Student: The target is the bacterial ferric-uptake regulator.

Target sequence: MVQGGKVKASLKHQLEVFHEECRKRGLRLTPQRLEIFRELAQSMDHPSAEQLHQRLIKKMPTLSLDTIYRTLATFVQYELVNRVETAESQARFEIAHGRHHHLICHKCREIMDFEWNDIDQLTLPEQLQSWGRVEKKSVVVYGTCEKCLGTAE

Starting minibinder sequence: SRKFSEKDRQEMLQMLREAAQWFKNNGIKDFEEVKLLLRILADDFIEQKGEDLKNDPESKKKRKKAFNDFIEELRKQ

Modelled complex:
């Protein structure tokens, strides 16, 4: 069943892309890796490794948090997953996808993805243009979201 | 050129049996979801064997039949 007004790539498509990226990099698929990726791909809230573990142990009670950390580290190394740096002690994770940026609420810790084509295309200030080749810009915006500001709706 | 052998077939099926058992032991109960996961694992198995094997039409027909037969047996369980 299709969810709401925002369309995420289907699970089948995400798994096919994941498989192709693993193939390119020589990463062997196992049922464990596939299921950890699948659970992360279905998460829209940028879980920490601990949160992902809590979701997975409902189905895989013998799965250790250490296994989750090592698997996520491998996925980040192979650029299949992005680690989202926050002000907190635990990193958050997402499936690697197109260029985007993050809004982070200091109170509820929710992370929102957003696209900003103007900033993606903006050249560096003139005095920095001889520095080198810009390959990526990442914008992180911190603040207090509308919900946490006390809006009842 | 490399062809999908009976040894390849048996190895693929053994891997799929082990994966299906793993999913079952770990509480994954939606059959269509298990079928999708097994399809991805089967594709990865074939790609590890080589691009020639992946792209050969006769080999593709044989492995598709083997996979479909396995899925039908799994469905009856």
């Amino acid at each position: 069943m299709v969810q709401g007004g925002k369309v995420k790539a289907s699970l089948k498509h995400q798994l096919e892309v994941f498989h192709e990226e693993c193939r390119k990099r020589g990463l062997r698929l196992t049922p464990q890796r596939l299921e950890i990726f699948r659970e992360l791909a279905q998460s829209m809230d940028h879980p920490s490794a601990e949160q992902l573990h809590q979701r997975l142990i409902k189905k895989m009670p013998t799965l250790s948090l250490d296994t989750i950390y090592r698997t996520l580290a491998t996925f980040v190394q192979y650029e299949l997953v992005n680690r989202v740096e926050t002000a907190e002690s635990q990193a958050r994770f997402e499936i690697a996808h197109g260029r985007h940026h993050h809004l982070i609420c200091h109170k509820c810790r929710e992370i929102m993805d957003f696209e900003w084509n103007d900033i993606d295309q903006l050249t560096l200030p003139e005095q920095l243009q001889s520095w080198g080749r810009v390959e990526k810009k990442s914008v992180v915006v911190y603040g207090t979201c509308e919900k946490c500001l006390g809006t009842a709706e | 050129s490399r062809k999908f052998s009976e040894k390849d077939r048996q190895e693929m099926l053994q891997m799929l049996r082990e994966a299906a058992q793993w999913f079952k032991n770990n509480g994954i109960k939606d059959f269509e979801e298990v079928k999708l996961l097994l399809r991805i694992l089967a594709d990865d198995f074939i790609e590890q064997k080589g691009e020639d094997l992946k792209n050969d039409p006769e080999s593709k027909k044989k492995r598709k039949k083997a996979f479909n037969d396995f899925i039908e047996e799994l469905r009856k369980q």

Tutor: Every structure and binding effect here is predicted by computer rather than measured.

Student: What does D44Q do to affinity for the target?

Tutor: It leaves predicted affinity about the same. Asp44, on the binder's second helix, hydrogen-bonds to target His19 and the backbone of target Leu29. Glutamine keeps the backbone bond but trades His19 for contact with target Arg28, which binder Gln48 lets go. The starting sequence remains the working design.

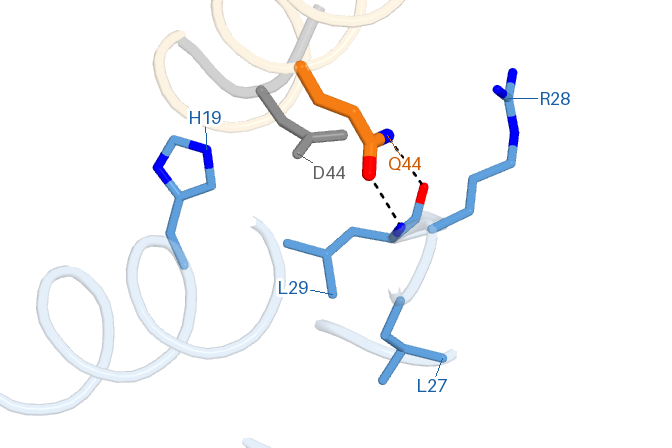
D44Q, with the old side chain in gray, the new one in orange, and target His19, Leu27, Arg28 and Leu29 in blue. The close-ups each come from a single predicted structure, whose polar contacts are dashed; the discussion ignores those that don't recur across predictions.

Student: Would E51Q make this binder worse at binding or better?

Tutor: Neither, by prediction. Glu51, on the binder's third helix, has no steady target contact, and glutamine only grazes target Arg23, so there seems little to gain or lose.

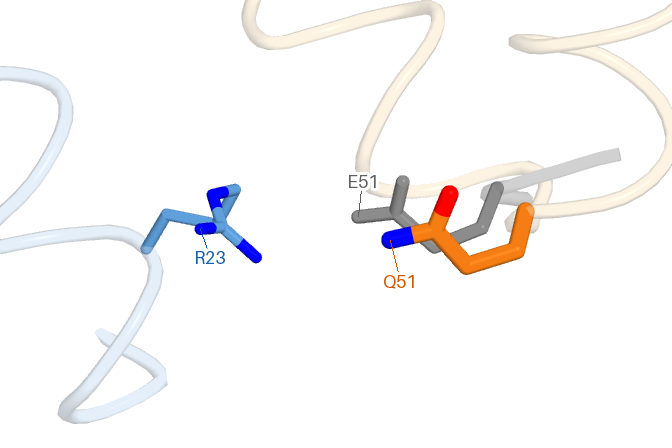
E51Q, shown with target Arg23.

Student: Would swapping the working design for the W22F variant improve it?

Tutor: No, it's predicted to be a lateral change, so it isn't adopted. Trp22, on the binder's first helix, rests against target Pro31, Gln32, Glu35 and Met60. The smaller phenylalanine ring keeps all but Glu35.

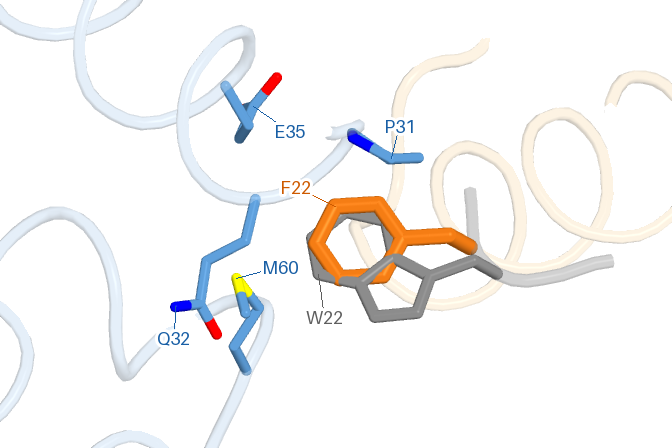
W22F, shown with target Pro31, Gln32, Glu35 and Met60.

Student: Does the D44V variant bind more tightly than the working design?

Tutor: No, less tightly in the model. Aspartate hydrogen-bonds to target His19 and Leu29, whereas the valine variant cannot be placed reliably. Valine branches close to the backbone and may suit this helical site poorly, but no contacts confirm that.

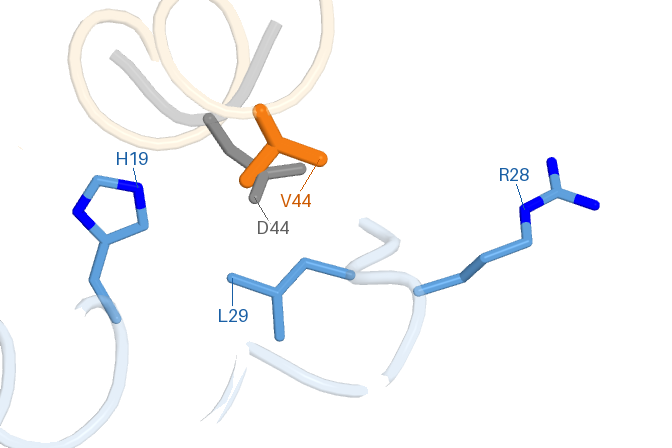
D44V, shown with target His19, Arg28 and Leu29.

Student: Is L41F bad news for binding?

Tutor: Yes, it's predicted to be bad news. Leu41, on the binder's second helix, nestles against target Leu29, Thr30, Pro31 and Leu34, where a loop meets a helix. With phenylalanine, no dependable binding arrangement emerges, perhaps because the ring is too bulky.

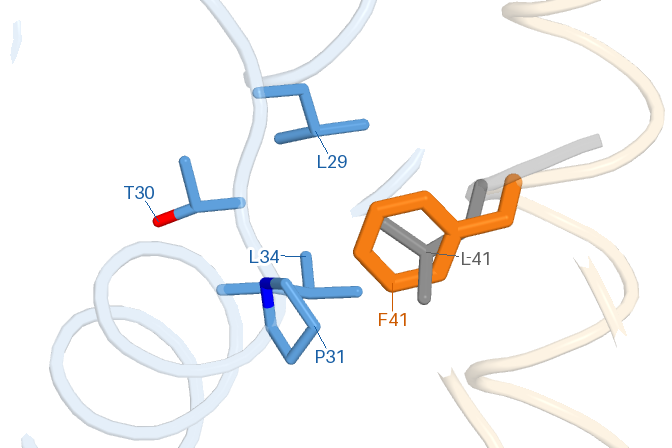
L41F, shown with target Leu29, Thr30, Pro31 and Leu34.

Student: What is the impact of N26I on binding strength?

Tutor: Predicted binding strength increases greatly, and this variant becomes the working design. Asn26, on the binder's first helix, touches target Met60. Isoleucine instead lies against target Glu35 and Lys59. Both have hydrocarbon stretches beneath their charged tips, which a nonpolar side chain probably covers well. Elsewhere, binder Asp43 replaces Asp44 against target His19.

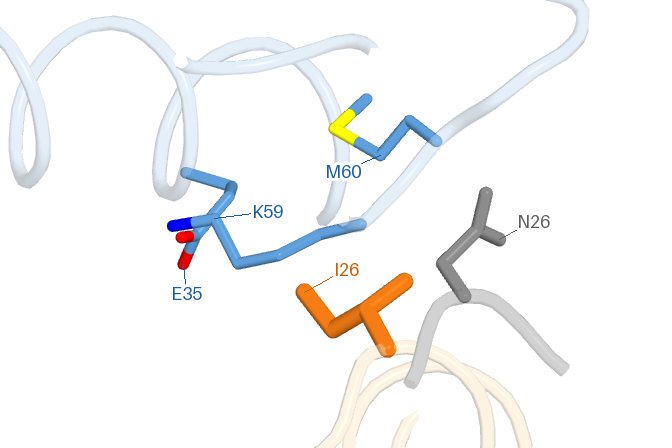
N26I, shown with target Glu35, Lys59 and Met60.

Student: What does L41Q do to affinity?

Tutor: It reduces predicted affinity. Glutamine hydrogen-bonds to the backbone of target Leu29 and still touches Pro31, but loses leucine's contacts with Thr30 and Leu34. The new bond apparently cannot repay the lost nonpolar packing.

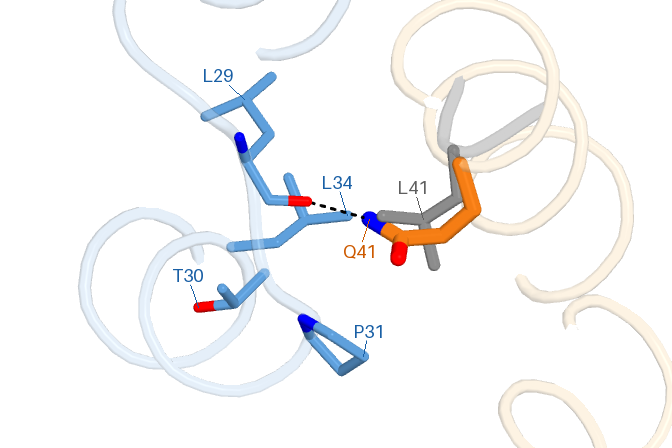
L41Q, shown with target Leu29, Thr30, Pro31 and Leu34.

Student: Would L37E make binding worse or better?

Tutor: Far worse, by prediction. Leu37, on the binder's second helix, sits against target Leu15 and Leu34, and the glutamate variant has no trustworthy placement. Burying a charge against two leucines is probably costly, since it must shed its water.

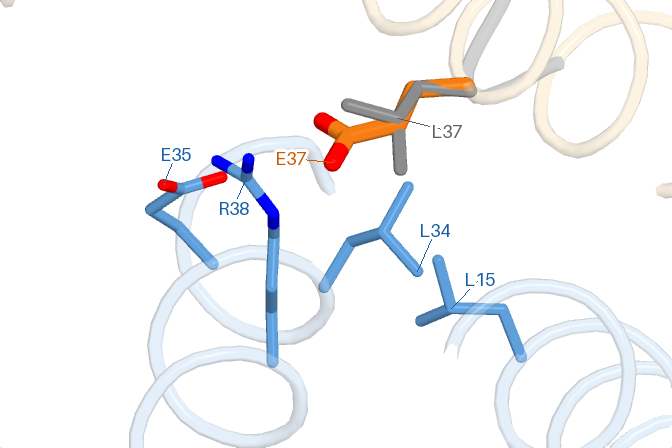
L37E, shown with target Leu15, Leu34, Glu35 and Arg38.

Student: Would switching to the I26Q variant be an improvement?

Tutor: No, a large predicted setback. Glutamine gives up isoleucine's contacts with target Glu35 and Lys59 and touches Met60, as asparagine does. This suggests that a polar amide suits the position poorly at either length.

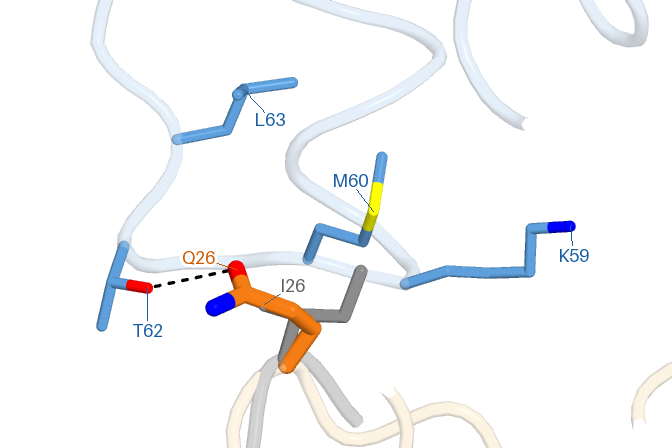
I26Q, with the old binder overlaid on the new pose, shown with target Lys59, Met60, Thr62 and Leu63.

Student: Does the D44L variant bind more tightly than the working design?

Tutor: No, about as tightly in the model, so Asp44 stays. Leucine loses the hydrogen bond to the backbone of target Leu29 but lies against His19, Cys22, Arg23 and Leu29. The broader packing may offset the missing bond.

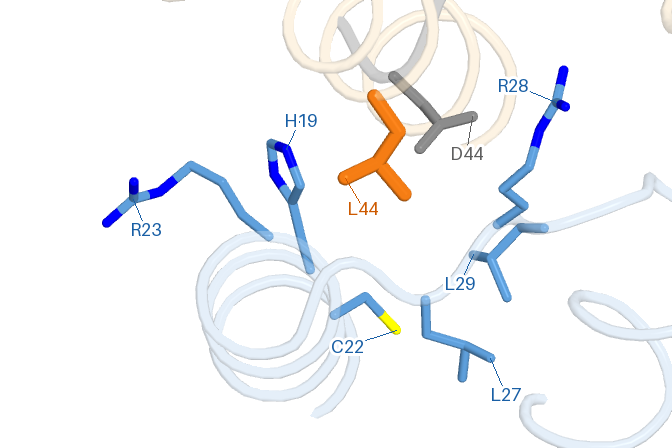
D44L, shown with target His19, Cys22, Arg23 and Leu29.

Student: Is F23L bad news for binding?

Tutor: Yes, very bad news in the prediction. Phe23, on the binder's first helix, meets target Pro31, while leucine makes no lasting target contact. Binder Leu36 also loses target Leu15. Aromatic rings often stack well on proline, and leucine may lack the reach and flat face to substitute.

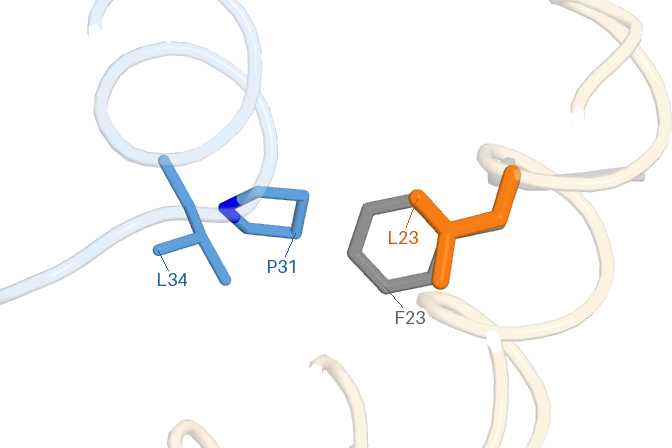
F23L, shown with target Pro31 and Leu34.

Student: How does I40S affect binding strength?

Tutor: Computed binding strength decreases sharply. Ile40, on the binder's second helix, covers target Leu15, His19 and Leu34. The serine variant's position on the target is uncertain, but such a small polar side chain would probably leave that patch uncovered.

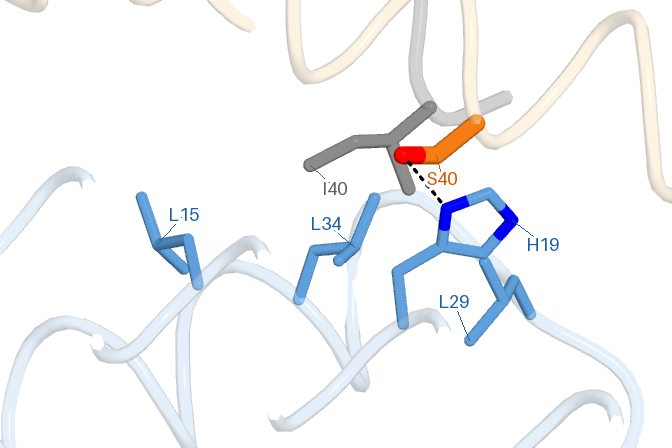
I40S, shown with target Leu15, His19, Leu29 and Leu34.

Student: What does W22Q do to affinity?

Tutor: It reduces predicted affinity. Of tryptophan's partners on the target, glutamine keeps only Pro31, losing Gln32, Glu35 and Met60. A flexible polar chain seems a poor replacement for a broad aromatic surface.

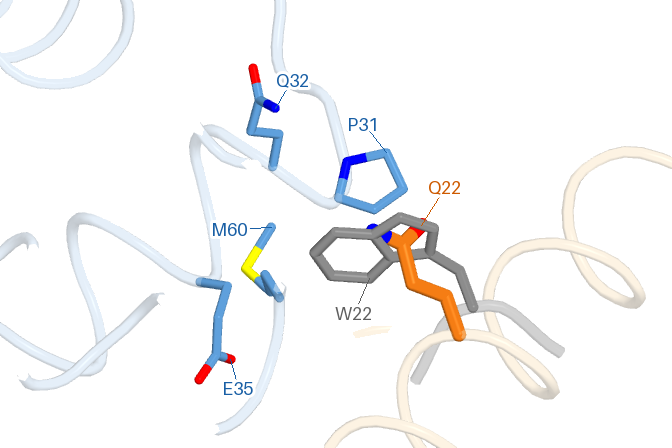
W22Q, shown with target Pro31, Gln32, Glu35 and Met60.

Student: Would I26A make the binder worse at binding or better?

Tutor: Worse, in the model. Alanine keeps target Glu35 and touches Met60 but loses Lys59, while binder Glu33 gains contact with target Leu11. Being nonpolar seems insufficient without isoleucine's bulk.

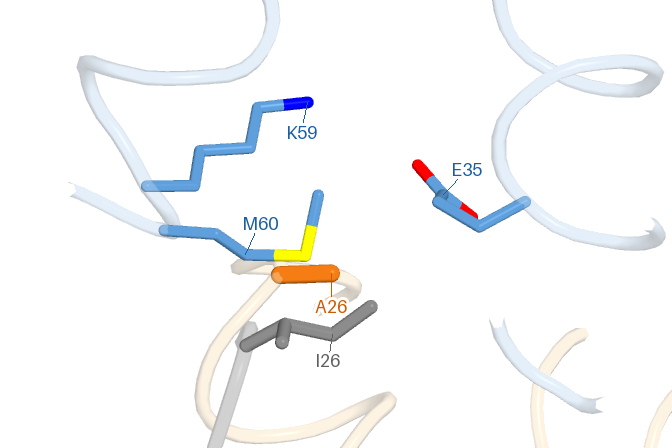
I26A, shown with target Glu35, Lys59 and Met60.

Student: Would the L41S variant be an improvement on the working design?

Tutor: No, a major predicted setback. Leucine spans target Leu29, Thr30, Pro31 and Leu34, whereas serine merely brushes Leu34. That probably leaves a gap in the nonpolar interface.

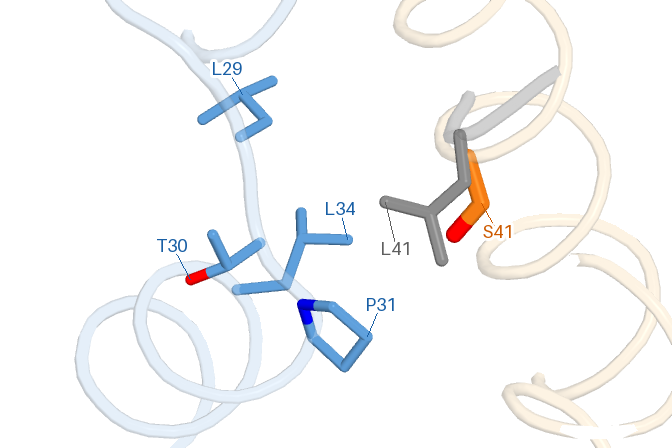
L41S, shown with target Leu29, Thr30, Pro31 and Leu34.

Student: Does the I40N variant bind more tightly than the working design?

Tutor: No, it's expected to bind less tightly. Asparagine touches target His19 and hydrogen-bonds to it, but loses isoleucine's contacts with Leu15 and Leu34. As with L41Q, a polar bond appears to be worth less than the packing it replaces.

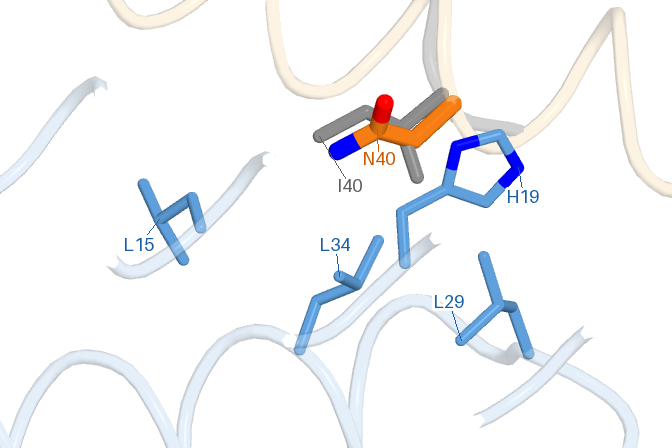
I40N, shown with target Leu15, His19, Leu29 and Leu34.

Student: Is D44Y bad news for binding?

Tutor: Yes, the prediction is unfavorable. Tyrosine keeps aspartate's contact and backbone bond with target Leu29 and adds Arg28. However, binder Leu41, Asp43 and Gln48 lose target Thr30, His19 and Arg28, respectively. The large ring may fit only at its neighbors' expense.

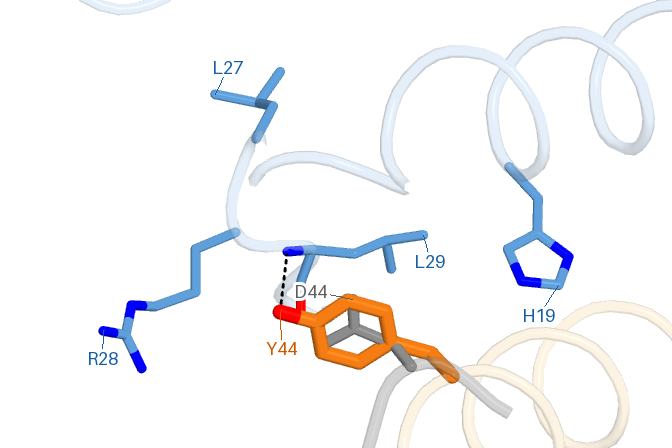
D44Y, shown with target His19, Leu27, Arg28 and Leu29.

Student: What is the impact of W22F on binding strength, now that the working design carries N26I?

Tutor: Predicted binding strength increases, and W22F joins the working design. Phenylalanine again keeps target Pro31, Gln32 and Met60 while losing Glu35, and binder Leu36 loses target Leu15. These contacts don't explain the gain. Since the same mutation is neutral alongside binder Asn26, its value appears to depend on that neighbor one helical turn away.

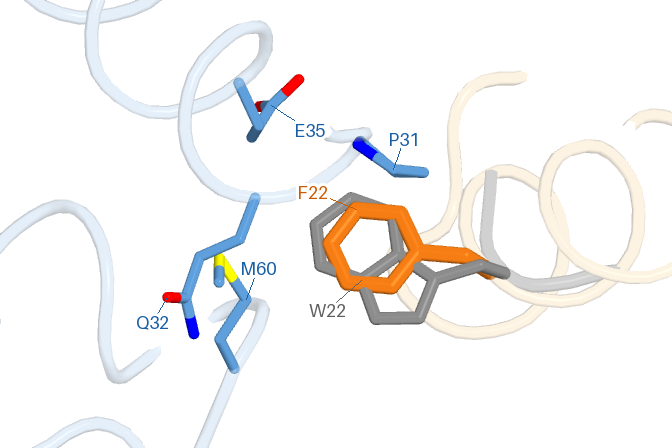
W22F, shown with target Pro31, Gln32, Glu35 and Met60.

Student: What does E51Q do to affinity in this working design?

Tutor: It leaves predicted affinity essentially alone, so Glu51 stays. Glutamate only skims target Arg23, and glutamine has no consistent target contact. Binder Glu47 loses its hydrogen bond to target His19, with no evident cost.

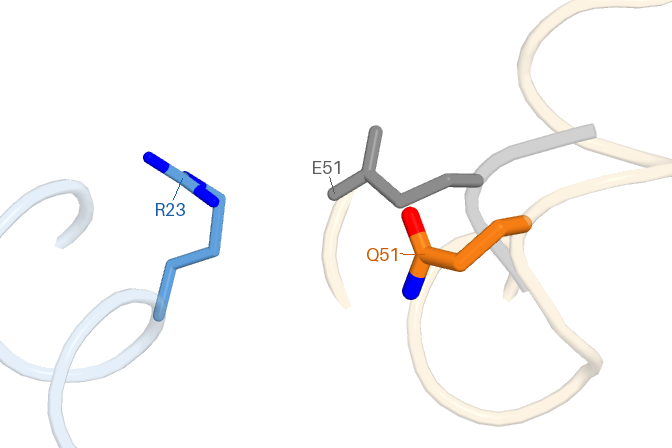
E51Q, shown with target Arg23.

Student: Which design comes out best overall?

Tutor: The one carrying N26I and W22F. It is predicted to bind far better than the start, and its interface is modelled with confidence.

Final sequence: SRKFSEKDRQEMLQMLREAAQFFKNIGIKDFEEVKLLLRILADDFIEQKGEDLKNDPESKKKRKKAFNDFIEELRKQ

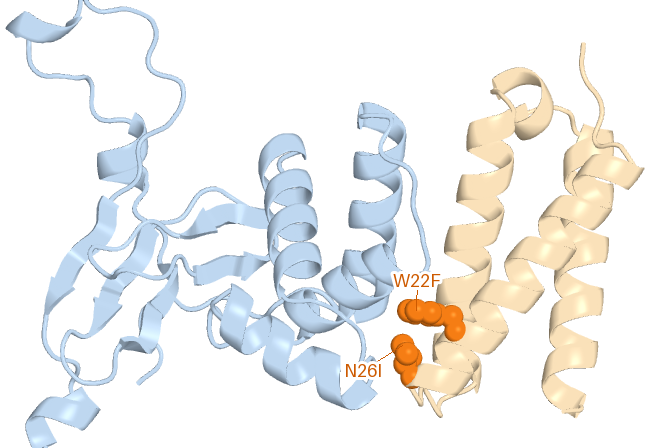
The whole final complex, with the target in pale blue, the binder in pale orange, and side chains that differ from the start as orange spheres.

Student: What does this target want from a binder?

Tutor: The predictions favor a nonpolar face on the binder's second helix, with Leu37, Ile40 and Leu41 covering the target's surface around Leu15, Leu29, Pro31 and Leu34. Medium-sized aliphatic side chains suit this patch. Every polar or charged replacement tried there does worse, even with a new hydrogen bond, as does the larger phenylalanine at 41.

On the binder's first helix, they favor aromatic rings at 22 and 23 against target Pro31, and a bulky nonpolar side chain at 26 against target Glu35, Lys59 and Met60. With isoleucine at 26, phenylalanine outperforms tryptophan at 22. They disfavor glutamine at 22, leucine at 23, and an amide or alanine at 26.

Binder position 44 is more tolerant, accepting aspartate, glutamine or leucine, though valine and tyrosine lower predicted binding. Position 51 makes little difference between glutamate and glutamine. Binder Glu33 forms a modelled salt bridge with target Arg38, but no variant tests its worth. Above all, the predictions favor keeping the nonpolar contacts well filled, without trading them for polar bonds or crowding them with oversized rings.